# Nanobody variants against a Methylophaga HAD family hydrolase

The target is a HAD family hydrolase from Methylophaga.

Target sequence: MTVYALDFDGVICDSAIETAITGWKVATQIWPEMPEEAPEELISLFRLVRPVMETGYEAILIMRALYEGHSADHVLINFNNQIKHIINRDELNTDKLKQRFGDTRDLWIKQDLAGWMAKNPLFPGIKEKLQQLDKKNSYIITTKQERFVSQIFASNGIEFPAEKIYGLDRKLSKQQVLKHLARQHPEQDILFVEDRLPTLLNVINDHQLDAIKLFFATWGYNTQADKSSANELERVRLINLEQMLAL

Starting nanobody, numbered sequentially along the chain: EVQLLESGGGEVQPGGSLRLSCAASGSTFSDSSMSWYRQAPGKQREWVSTIFKSGSTFYAESVKGRFTISRDNAKNTLYLQMSSLRAEDTAVYYCARINLPDGRGPDGWRYWGQGTLVTVKP

Predicted starting complex, target first:
């Protein structure tokens, strides 16, 4: 029997546009000279930078950097320095940014659920795949807050047990969740599908996770360089969306 | 087969810098992705940084912006430039090859060096 451990953003959900817009909404609270609505061209540039983003609040800073005229390539290459620069320059607090990001998304959902859902499409075929999965042996592992995952599933008519969703609210790393799943499923293959190479490197470099089967989701938020690097890892199987649907 | 020898460790004050080297012997260095790991007393070995043969680099969150991994394929040498050192960076530092057959982790002992000690004085 196979256990599925699935990342959410960049594997199941194509959420980049929503994340850019939420980031912009928070940015306008911090920098009032920014236009109320995110320019379409900056949202498009955000998609190019999305692969380096680890946590949603960072979208605030990415959108600010793009607004200031930095190119997507510059932000992509110099991500950590750009983020640190804006935080230090404007004396921002990352814990407060995380809270404001979540609160702003909550308010958007409360005021316009349909509009919010329209910005969170599932990747093609994923709804049907999720409906076919054995929910006893299927889990979501994500840095997204669990309530947003549940909202997206409910709006798409997908029943997925809340106890099988391990999100930001658990305050566990993905490695800690995978170790927990390995203890719950000691004789089963666990397939971990993830679109971010640093996350896979963390799993590879944790000896307690040597038995986890690792899949790199090439349709997600990763660069061609990420794909080339992942392909060097004999332990990692690169899969496209069609292959994911056939698992 | 690859043999790995780390060097460049020593004692340093907080905020100081060190450059670690890892000399590789064997014919496969340029075709290998390489990593640095560290092990503090009483703790498990932890990943620090990786450089792929493509040149792409990745860092653990605790060292981003302070450490730089690089390689010189002509000299079969891996480097770790450490700056803004802190007491929590005190550890034995190891280099390793991460491309392992059959999905095995990088702590397969045949691919590890002997380690070099870095001590950041309190």

All structures and binding effects described here are predicted by computation, and none has been measured in the laboratory.

## Ser33 to Tyr and Asp107 to Met

The first trial mutates the nanobody's Ser33 to Tyr in CDR1 and Asp107 to Met in CDR3, and predicted affinity falls. The pair adds bulk and removes a negative charge, but neither design has a reliable placement on the target, so contacts cannot explain the loss. The starting design remains the parent, the best design so far, on which each trial builds and against which it is compared.

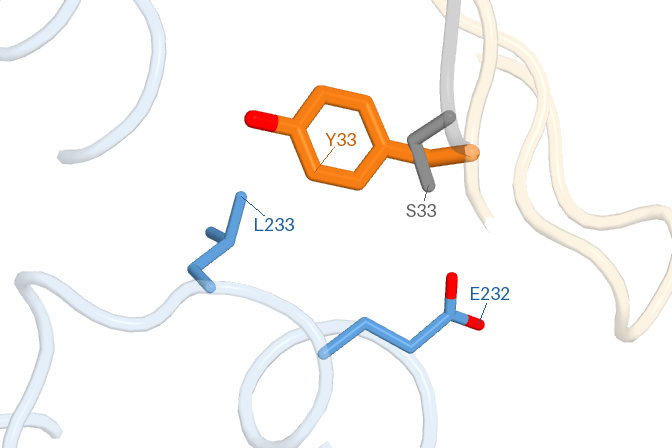
Ser33 to Tyr is shown with target Glu232 and Leu233, with the old side chain gray, the new one orange and target residues blue. Throughout, dashed lines are the polar contacts of just the one model drawn; some don't hold up in repeat predictions, and the text doesn't count them.

## Pro106 to Tyr

Predicted affinity falls when CDR3 Pro106 becomes Tyr. Proline restricts the backbone, so its removal may loosen the loop, although the binding geometry is uncertain both before and after.

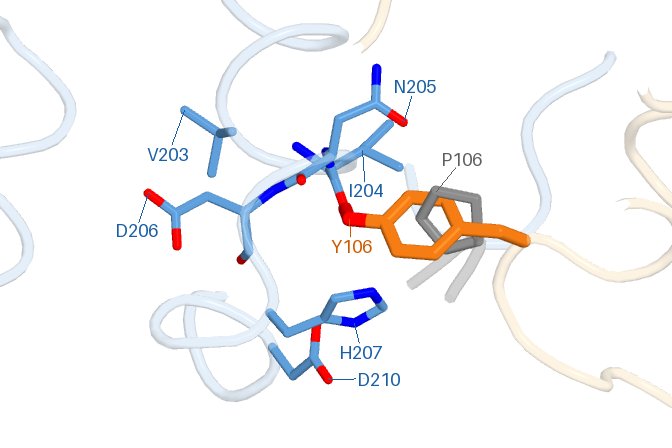
Pro106 to Tyr is shown with target Val203, Ile204, Asn205, Asp206, His207 and Asp210.

## Ser33 to Tyr and Phe52 to Ser

Combining Ser33 to Tyr with Phe52 to Ser in CDR2 lowers predicted affinity. One loop gains an aromatic ring while another loses one, and no dependable binding mode emerges. Both variants with Tyr33 fare worse, but each carries a second mutation that could be responsible.

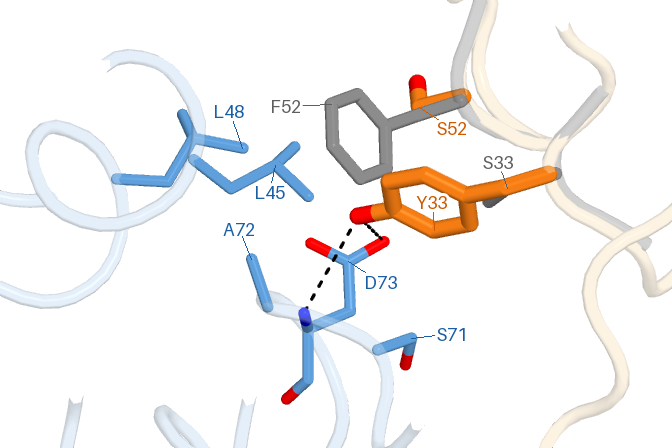
Ser33 to Tyr and Phe52 to Ser are shown with target Leu45, Leu48, Ser71, Ala72 and Asp73, with the parent overlaid on the new pose.

## Lys53 to Glu

With Lys53 to Glu in CDR2, predicted affinity falls. The charge reversal suggests that an acid is unwelcome here, though the models are too uncertain to identify a target partner.

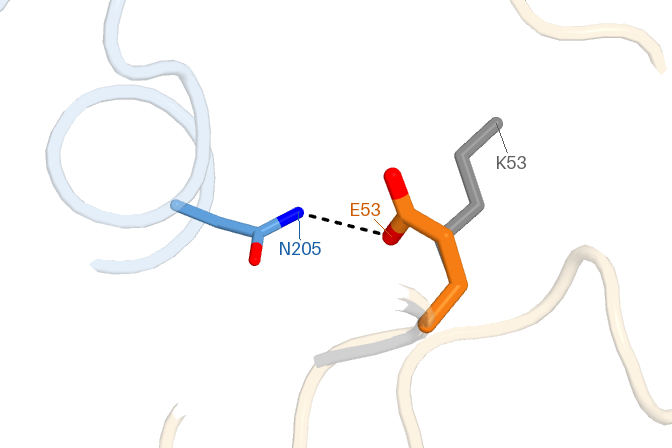
Lys53 to Glu appears with target Asn205, with the parent superimposed on the new pose.

## Ile98 to Met

Mutating Ile98 to Met, near the start of CDR3, lowers predicted affinity. Methionine is also hydrophobic but more flexible, and may support the loop less well. There are no trustworthy contacts against which to check this.

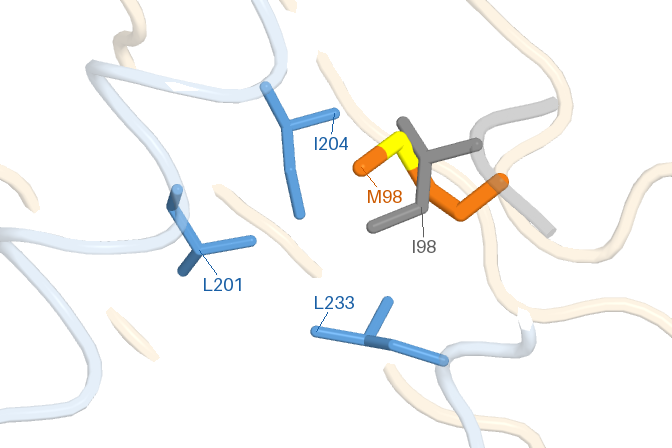
Ile98 to Met appears with target Leu201, Ile204 and Leu233.

## Phe52 to Trp

This trial changes Phe52 to Trp, and predicted affinity falls. Aromatic character alone thus seems insufficient at this CDR2 position. The larger ring may fit less well, but the nanobody's placement remains unresolved.

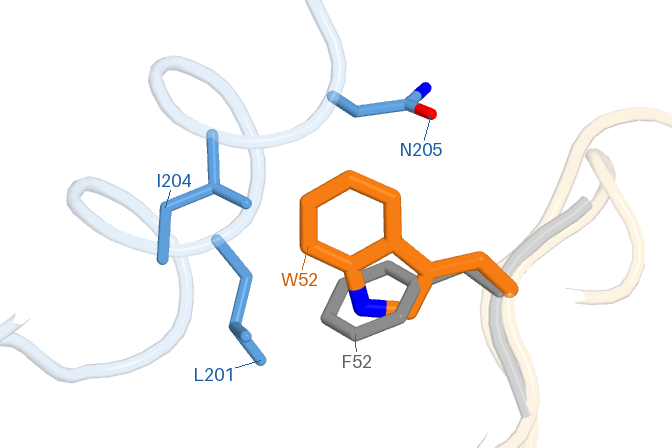
Phe52 to Trp is shown with target Leu201, Ile204 and Asn205, with the parent overlaid on the new pose.

## Leu100 to Asp and Asp102 to Ser

Together, Leu100 to Asp and Asp102 to Ser leave predicted affinity essentially unchanged. CDR3 loses a hydrophobic side chain and has one acid moved by two positions, without the complex becoming well defined. The mutations may each be neutral or may cancel, and neither is kept.

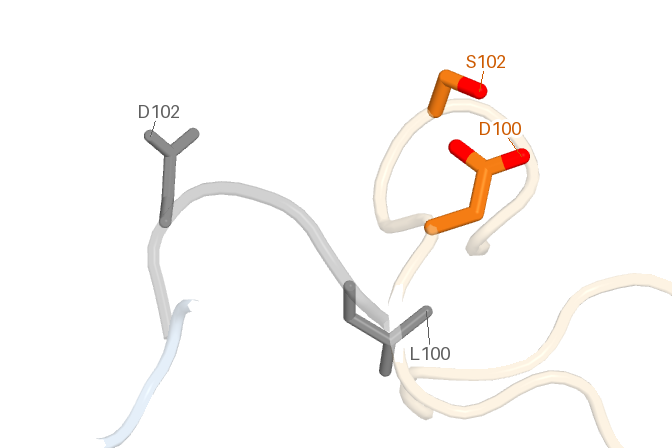
Leu100 to Asp and Asp102 to Ser are shown with the parent overlaid on the new pose and no target residue near enough to draw.

## Gly103 to Asp

Predicted affinity falls on mutating Gly103 to Asp. Either reduced backbone freedom or an extra acid beside the nanobody's Asp102 could be the cost, and the uncertain geometry cannot distinguish them.

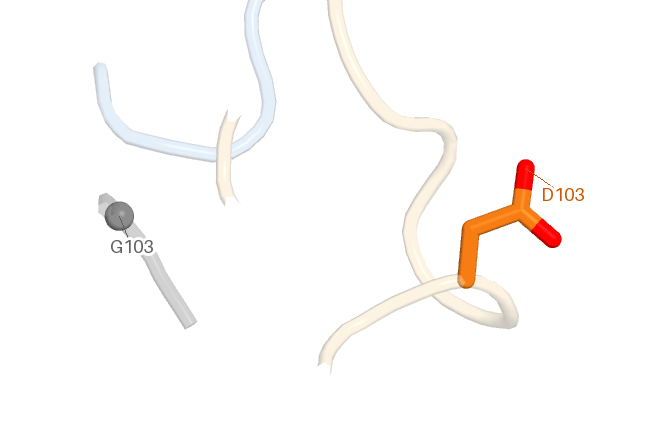
Gly103 to Asp is shown with the parent superimposed on the new pose and no target residue within drawing range.

## Phe52 to Leu and Lys53 to Tyr

The adjacent mutations Phe52 to Leu and Lys53 to Tyr lower predicted affinity. They move an aromatic ring one place along CDR2 and remove a positive charge. No reliable contacts account for the result, and either mutation could contribute.

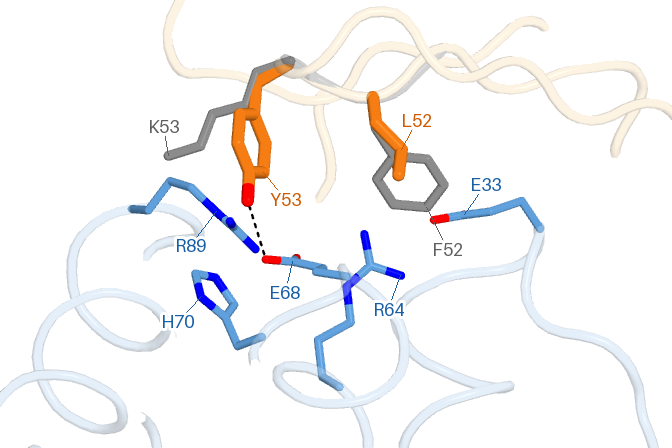
Phe52 to Leu and Lys53 to Tyr appear with target Glu33, Arg64, Glu68, His70 and Arg89, with the parent overlaid on the new pose.

## Ser56 to Glu and Asp107 to Tyr

When Ser56 to Glu accompanies Asp107 to Tyr, predicted affinity falls. CDR2 gains an acid while CDR3 trades one for a ring, but the complex is too poorly defined to show which matters. The starting design is still the parent.

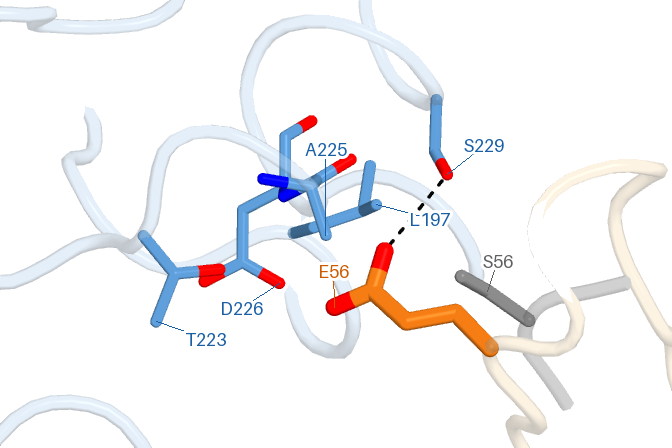
Ser56 to Glu is shown with target Leu197, Thr223, Ala225, Asp226 and Ser229.

## Pro101 to Lys and Asp102 to Asn

With Pro101 to Lys and Asp102 to Asn in CDR3, predicted affinity rises sharply. The nanobody now takes up a credible position on the target. Its Lys101 only grazes Glu234 in a target loop, and its Asn102 has no persistent partner.

Such sparse contact does not explain so large a gain. Adding a base and removing an acid may suit a target surface bearing Glu232 and Glu234, and replacing proline may let CDR3 change shape. Neither mutation is tested alone, so the credit belongs to the pair, and both pass into the new parent.

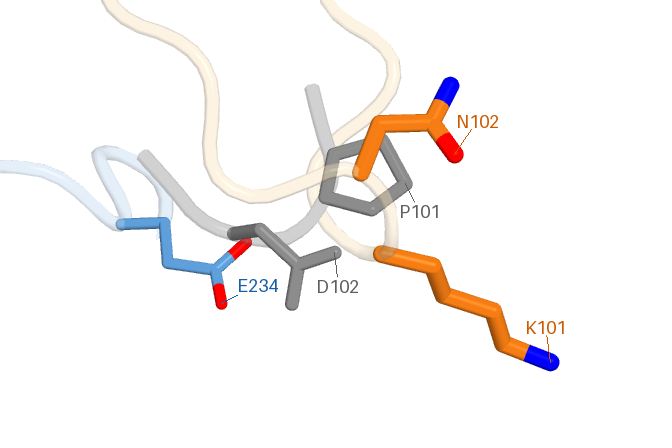
Pro101 to Lys and Asp102 to Asn are shown with target Glu234, with the earlier nanobody overlaid on the new pose.

## Ser33 to Asn

Mutating Ser33 to Asn lowers predicted affinity. Both side chains hydrogen-bond to Glu232 on a target helix, but the nanobody shifts. Its Tyr37, Trp47 and Phe58 gain contact with target Asn205, Asn202 and Ser229, respectively, while its Phe52 loses contact with target Leu201.

A plausible reading is that the longer asparagine keeps the hydrogen bond at the expense of hydrophobic packing, which the new contacts do not repay. Ser33 is retained.

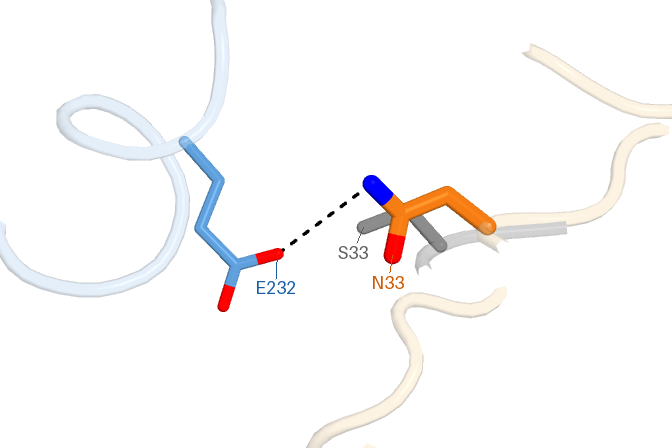
Ser33 to Asn is shown with target Glu232.

## Ser56 to Thr and Gly105 to Tyr

This trial pairs Ser56 to Thr with Gly105 to Tyr, and predicted affinity falls steeply. In CDR2, Ser56 lightly brushes target Ala225 and Ser229, whereas Thr56 brushes only Ala225. In CDR3, neither residue at position 105 holds a stable target contact.

These small differences hardly account for the loss. Tyrosine may disrupt a loop shape that needs glycine, or the branched threonine may sit awkwardly beside the target helix. The trial cannot separate these possibilities, and both mutations are dropped.

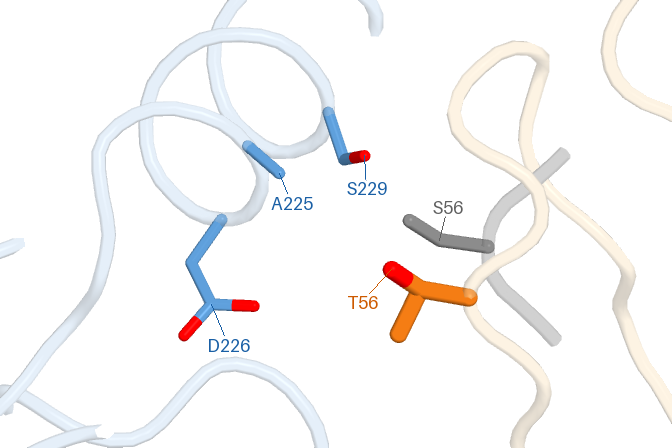
Ser56 to Thr appears with target Ala225, Asp226 and Ser229.

## Phe58 to Tyr

Predicted affinity rises when CDR2 Phe58 becomes Tyr. The phenylalanine lies against a hydrophobic helical patch formed by target Leu197, Pro198 and Leu201. Tyrosine preserves this packing and also reaches target Asp226 and Ser229, hydrogen-bonding to both. The gain probably comes from matching both parts of the site, with a ring for the nonpolar patch and a hydroxyl for its polar edge.

The nanobody also shifts, bringing framework Tyr37 against target Asn205 and Trp47 against target Asn202. Those contacts arise with Ser33 to Asn too, so they do not by themselves ensure a gain. Framework Lys64 approaches target Arg196, a possible repulsion. Tyr58 is kept.

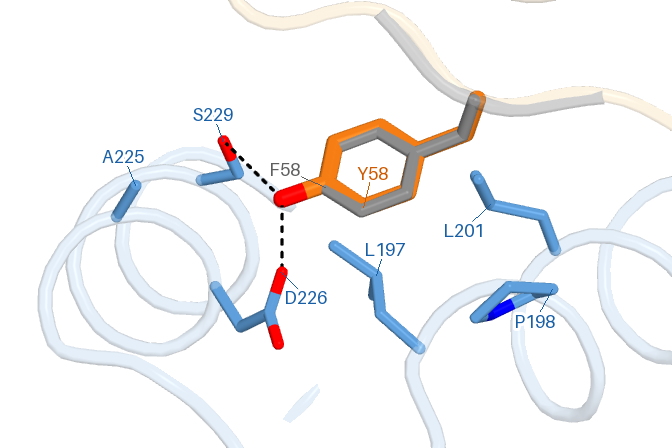
Phe58 to Tyr is shown with target Leu197, Pro198, Leu201, Ala225, Asp226 and Ser229, with the earlier nanobody overlaid on the new pose.

## Phe58 to Tyr, Pro101 to Lys and Asp102 to Asn together

The best design carries these three mutations. Its predicted affinity is far above that of the start, and its interface is modelled with moderate confidence.

Final sequence: EVQLLESGGGEVQPGGSLRLSCAASGSTFSDSSMSWYRQAPGKQREWVSTIFKSGSTYYAESVKGRFTISRDNAKNTLYLQMSSLRAEDTAVYYCARINLKNGRGPDGWRYWGQGTLVTVKP

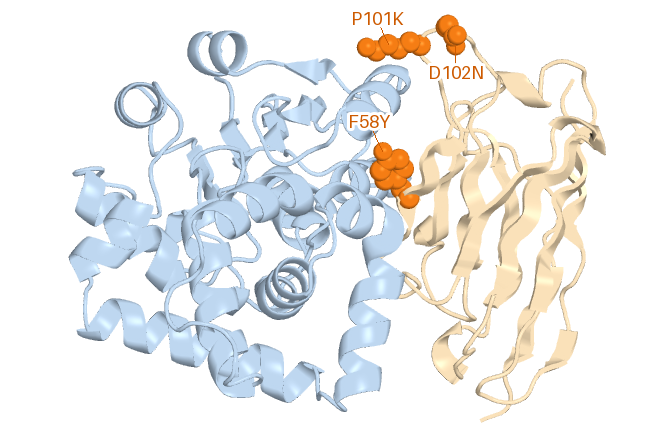
The whole complex is shown with the target pale blue, the nanobody pale orange, and its Tyr58, Lys101 and Asn102 side chains as orange spheres.

The predictions favor an aromatic face against the target's helices. Nanobody Trp47, Phe52 and Tyr58 all meet target Leu201, with Tyr37 alongside on target Asn205. Position 58 does better with a ring that can also hydrogen-bond. At position 52, which additionally touches target Leu197, Ser229, Glu232 and Leu233, every variant lacking phenylalanine fares worse, although all were made from the poorly placed starting design.

Around this core, the models favor a small hydrogen-bonding serine at 33 and lysine at 53, both against target Glu232, together with the Lys101 and Asn102 pair, whose lysine rests on target Glu234 in the final complex. Nanobody Trp109 and Arg110 lie against target His207, and Lys64 forms a salt bridge with target Glu54, though these positions are untested. The like-charge approaches of nanobody Glu61 to target Glu54 and of Lys64 to target Arg196 remain possible liabilities.

The predictions argue against enlarging position 33, placing acids at 53 or 103, or introducing Met98 or Tyr106, and most strongly against combining Thr56 with Tyr105.